Substitutions in a minibinder against a DUF4468 protein

The target was a DUF4468 domain-containing protein from Bacteroidales, or possibly one domain of it.

Target sequence: MKKYIATAMLILITGFQLKAQKGTEQVFTSIPVVNGKVVFRQFIYTGTELSPEKKYDLLCQWAKNRYTKDPYLISLRYNNENLSITVSSKVELMVPGNKGSKNGKMLMSYRFDASITGAGCMFVVRDIYYEQADAKDSSSPIVAYPAEEMITNSAISSSTGEQKELRTALQKQTLTFLNELYNNLNKVFNTQE

Starting binder sequence: SDEEMVAEARKQAEGMSLDDVFKFMAANNQESQKAYKAGDYDLSNLFYNMQLAAFDVAEEKMQ

All structures and outcomes described here were computed, and none has been tested by experiment.

The first candidate carried E31Q, in the binder's second helix, where the glutamate had no steady contact with the target. Predicted affinity was essentially unchanged, and the starting design remained the parent. Q31 lay against target M9, and binder E8, Q12 and F24 reached target L10, but these added contacts brought no evident benefit.

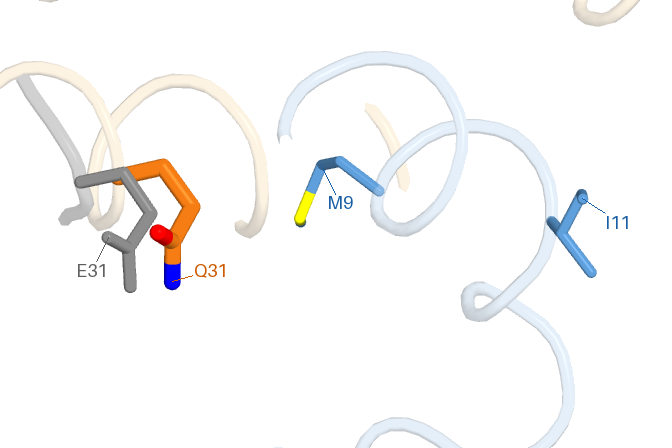
E31Q near target M9 and I11, with the old side chain gray, the new one orange and target residues blue. Dashes in these pictures mark polar contacts in a single prediction; the discussion ignores those that don't recur across predictions.

The next candidate combined Q12L+Q33W+D40E. Q12, in the first helix, grazed target M9, and loop residue D40 had no steady partner. Q33, in the second helix, hydrogen-bonded to the backbone of target Q26 and rested on V27. The candidate ranked far lower and could not be placed reliably on the target. Trading a backbone hydrogen bond for a bulky indole was a plausible cause, although Q33W was not tested alone.

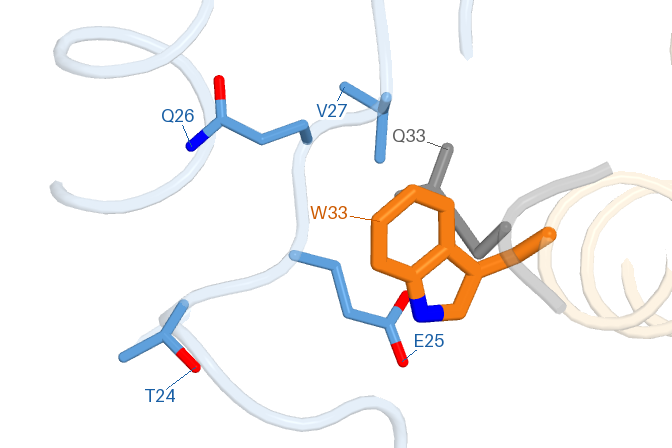
Q33W with target T24, E25, Q26 and V27.

F55Y altered a ring in the third helix that sat against target R41, Q42, M122 and V124, all strand residues. The predicted effect was strongly negative, and no dependable binding pose emerged. Tyrosine adds only a hydroxyl, so this site probably lacked room for it or a polar partner to satisfy it.

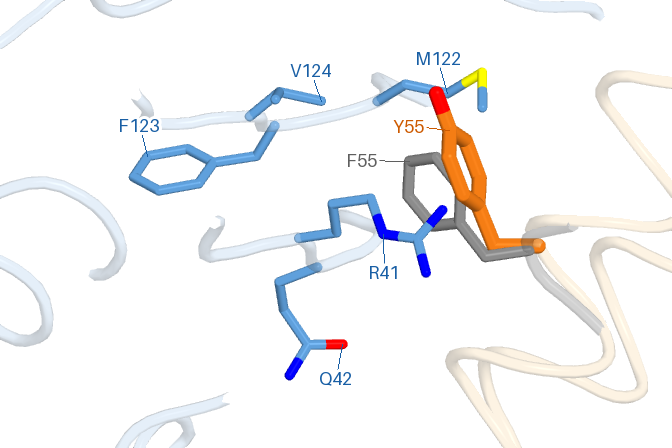
F55Y, laid onto the parent's pose, with target R41, Q42, M122, F123 and V124.

In F22Y+L43S+F55L, the same ring was replaced along with F22, a second-helix residue touching target F43, T117 and A119, and L43, a third-helix residue without a steady contact. The modelled interaction became much weaker, leaving the binder's position uncertain. Both phenylalanine sites had been disturbed at once, so their shares of the loss could not be separated.

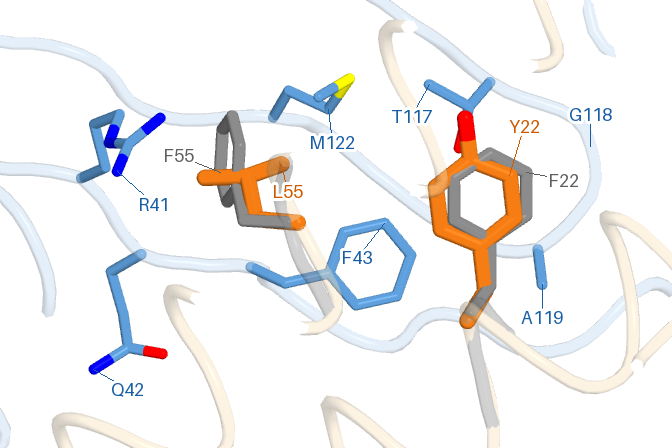
F22Y and F55L, laid onto the parent's pose, with target residues including R41, F43, T117 and M122.

F55T put a small, branched, polar residue in place of the ring spanning target R41, Q42, M122 and V124. This candidate ranked far below the parent and had no reliable pose. Threonine was presumably too short to cover that surface, and it also favors helices less.

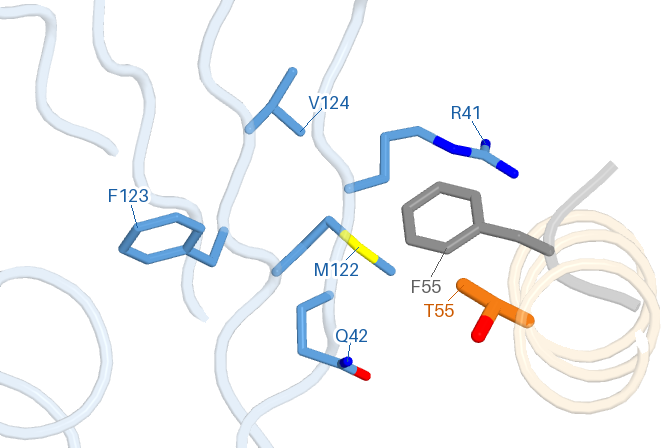
F55T with target R41, Q42, M122, F123 and V124.

S32K lengthened a second-helix side chain that had no steady contact with the target. Predicted affinity rose sharply, and this candidate became the parent. K32 hydrogen-bonded to the backbone of target V27 as the pose shifted. Binder Q33 gained a hydrogen bond to target E25 and binder F24 met target L10, while binder F22 left target A119. Lysine's reach probably let it secure a loop that serine could not.

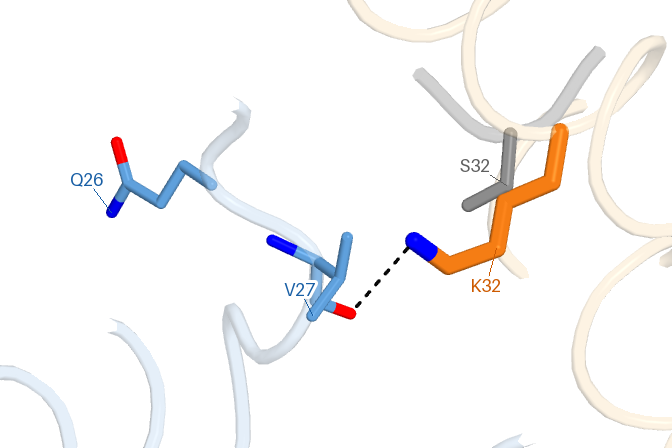
S32K with target Q26 and V27.

On this new parent, F55M offered a flexible hydrophobic chain where the ring still contacted target R41, Q42, M122 and V124. The predicted effect was negative and large, with no convincing pose. Hydrophobicity alone thus seemed insufficient, and the flat, rigid shape of phenylalanine probably mattered.

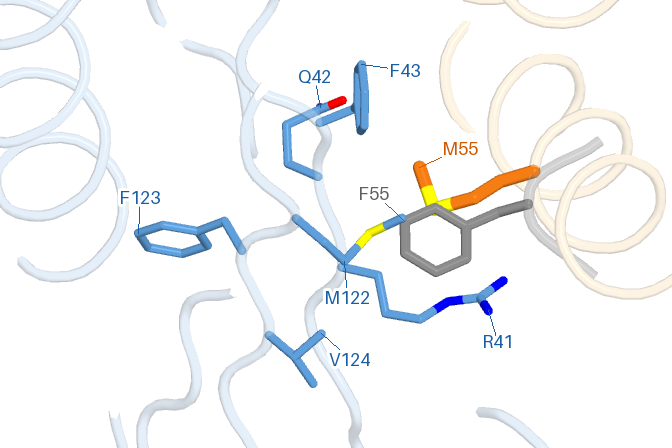
F55M with target R41, Q42, F43, M122, F123 and V124.

E31Q was then tried next to K32, in a parent whose E31 only brushed target F16. The modelled interaction weakened greatly. The pose moved, but Q31 brushed F16 just as the glutamate had, so its contacts did not explain the result. A substitution that was neutral in one background had proved costly in another.

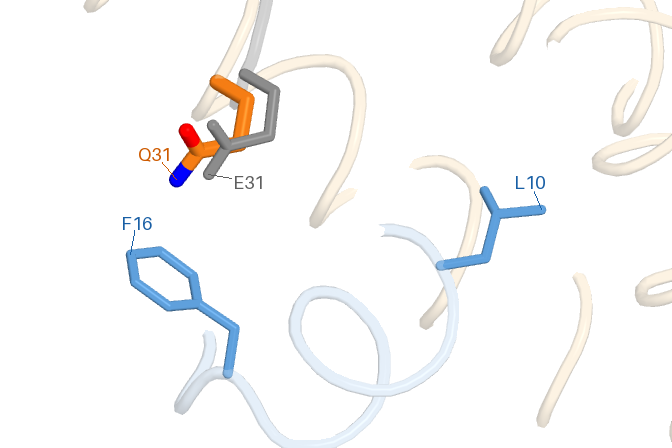
E31Q in the K32 background, with target L10 and F16.

N28L made a second-helix position hydrophobic, replacing an asparagine with no steady target partner. Predicted affinity fell steeply. L28 found no partner either, while binder K23 and A26 lost target L18, and binder Q30 lost its hydrogen bond to the backbone of target K19. The effect appeared indirect, perhaps through a change in how the helix met this target loop.

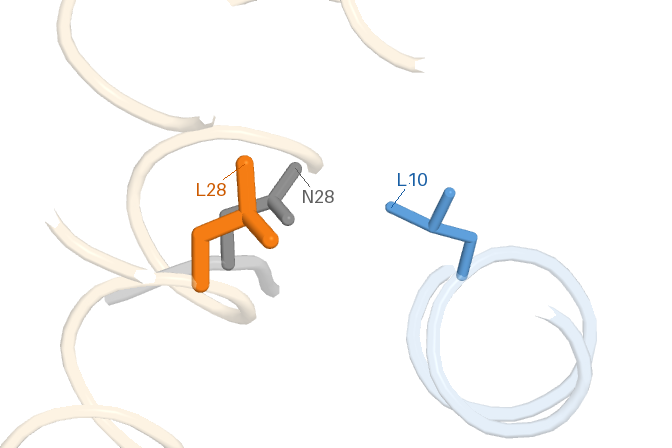
N28L with target L10.

L46Y+F55I+E59Y changed the third helix. In the parent, L46 touched target K3, F55 covered the site around target M122 and V124, and E59 formed a salt bridge with target R41. The candidate ranked much lower. In a shifted pose, Y46 met target I5, Y59 met M122, and I55 retained only Q42. Binder F22 and F24 also exchanged or lost partners. The result fitted a need for phenylalanine at position 55 without isolating it.

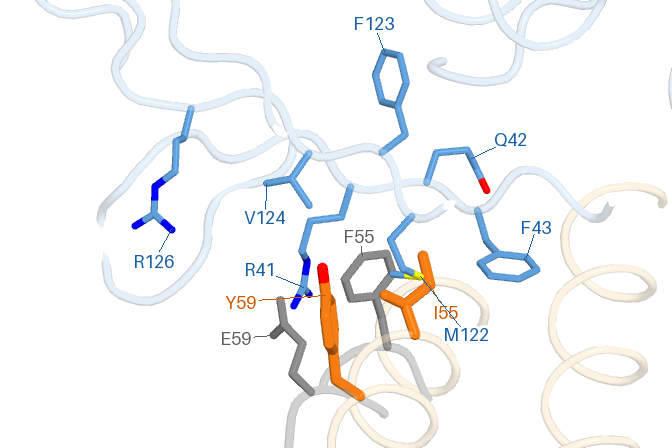
F55I and E59Y with target residues including R41, Q42, M122 and V124.

The following candidate was S17P+E31Q+Q51F. Loop residue S17 had no steady contact, E31 brushed target F16, and Q51, in the third helix, lightly touched target R41, Q42 and F43. The predicted effect was clearly positive, and all three substitutions passed into the new parent. F51 now packed against R41, Q42 and F43, while P17 stayed clear of the target and Q31 grazed target M9. Binder F47 also reached M9, and binder F55 gave up target Q42. A ring filling a loosely occupied site was an attractive explanation, but proline might also have stiffened the loop, and neither was tested alone.

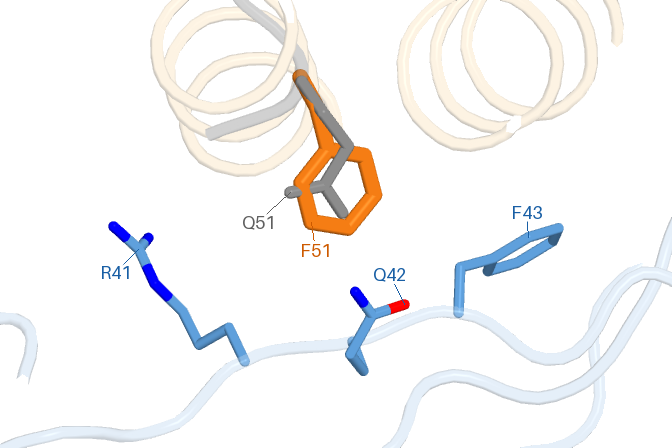
Q51F with target R41, Q42 and F43.

E8D+Q33H+L52Y involved all three helices. E8 lay on target L10 and L52 on target R41, while Q33 hydrogen-bonded to target E25 and the Q26 backbone and touched V27. Predicted affinity dropped far below the parent's. The shorter D8 lost L10, H33 kept only E25, and Y52 stayed on R41. Binder A27 also left target I13, and binder N29 lost its hydrogen bond to the backbone of target F43. The reduced reach at positions 8 and 33 may have contributed.

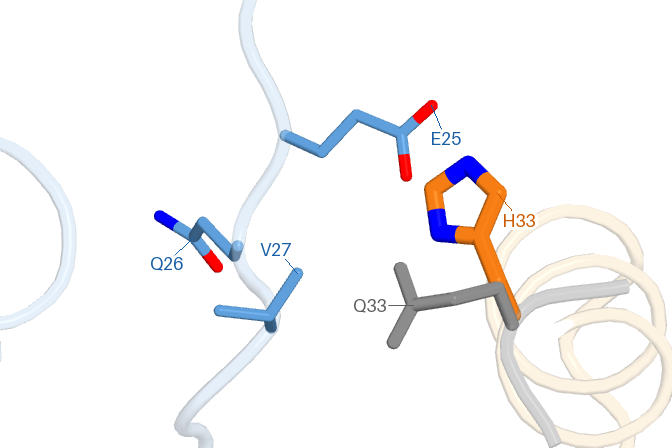
Q33H with target E25, Q26 and V27.

M25L exchanged a second-helix methionine that rested on target F43. The candidate ranked about level with the parent, which was retained. L25 kept the contact, suggesting that either aliphatic chain could serve. The hydrogen bond from binder N29 to the F43 backbone disappeared at no apparent cost.

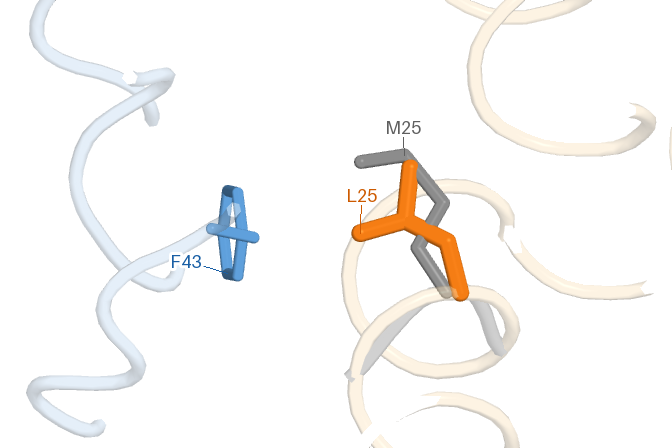
M25L with target F43.

Y36N+K37A+D56Y replaced Y36, which lay against target T29, and K37 and D56, which formed salt bridges with target E25 and R41, respectively. The modelled interaction was much weaker. N36 scarcely reached T29, A37 had no steady contact, and Y56 touched R41 without pairing with its charge. Binder N29 again lost its backbone hydrogen bond. The loss of charge pairs and aromatic packing probably accounted for the decline, in unknown proportions.

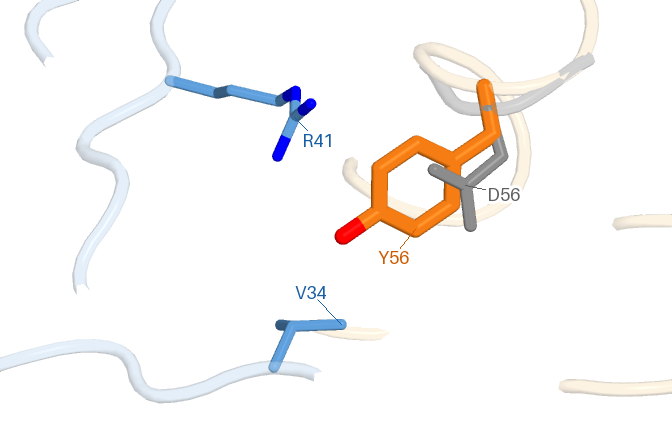
D56Y with target V34 and R41.

E59L removed the third-helix glutamate that formed the other salt bridge to target R41. Predicted affinity hardly moved, and the parent stayed. L59 settled against target M122, while binder N29 lost its backbone hydrogen bond and binder F47 left target M9. Either the new packing offset these losses, or this salt bridge contributed little while binder D56 remained.

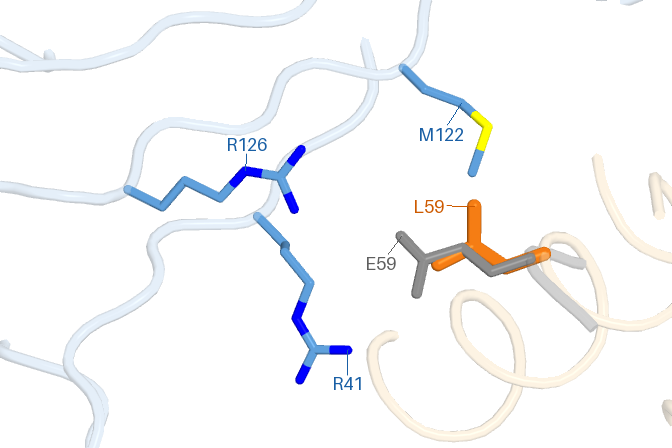
E59L with target R41, M122 and R126.

L43R introduced a charge where the binder's leucine just grazed target K2. The predicted effect was negligible, and the substitution was not kept. R43 had no steady contact, as expected of a peripheral position, and the contacts of binder A27 with target I13 and binder F47 with target M9 lapsed without evident penalty.

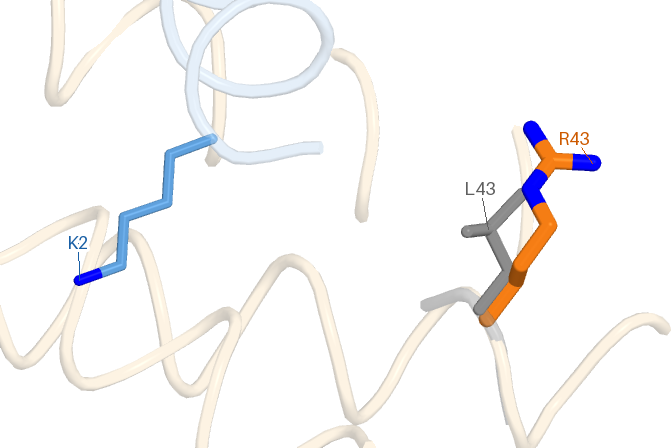
L43R with target K2.

Q12V+A27K+L43D changed residues touching target L10, I13 and, faintly, K2, respectively. The candidate ranked about the same as the parent and did not replace it. V12 kept L10, K27 extended across target I13, F16 and L18, and D43 had no steady partner. Broader contact again brought no net gain, although opposing effects could have cancelled.

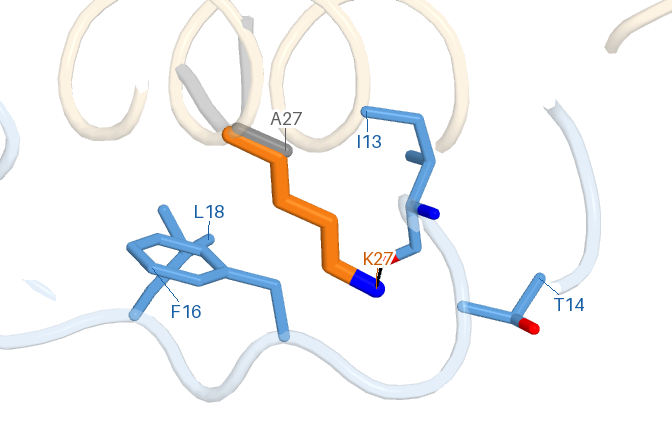
A27K with target I13, T14, F16 and L18.

The best design was therefore the starting binder with S17P+E31Q+S32K+Q51F. It ranked far above the start, and its interface was predicted with confidence.

Final binder sequence: SDEEMVAEARKQAEGMPLDDVFKFMAANNQQKQKAYKAGDYDLSNLFYNMFLAAFDVAEEKMQ

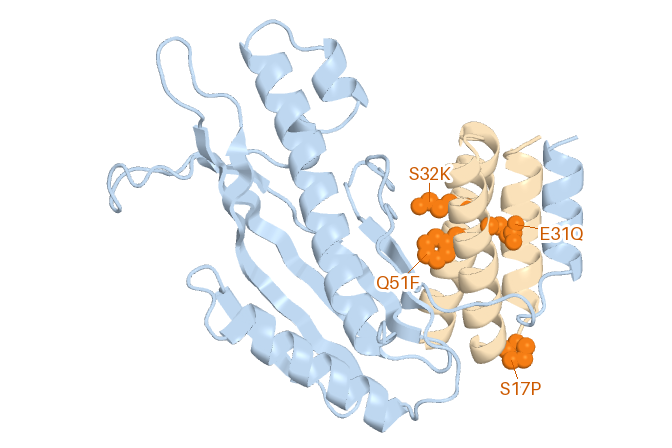
The final complex, with the target pale blue, the binder pale orange and the substituted side chains as orange spheres.

The predictions favored a binder that covered the target's strands around R41, F43, M122 and V124 with nonpolar side chains. Phenylalanine at binder position 55 was the clearest requirement, since tyrosine, threonine and methionine each sharply lowered predicted affinity. F22 and F51 added aromatic packing on this surface, though neither was assessed alone, and position 25 accepted methionine or leucine.

Along the target loop from E25 to T29, the predictions favored long polar side chains, above all binder K32 reaching the backbone of target V27. Binder Q33, Y36 and K37, together with D56 opposite target R41, seemed worth preserving, on evidence from combined substitutions only. Binder positions 43 and 59 were more tolerant. The changes to avoid were replacing F55, placing leucine at position 28, and introducing Q31 beside K32 without the accompanying P17 and F51.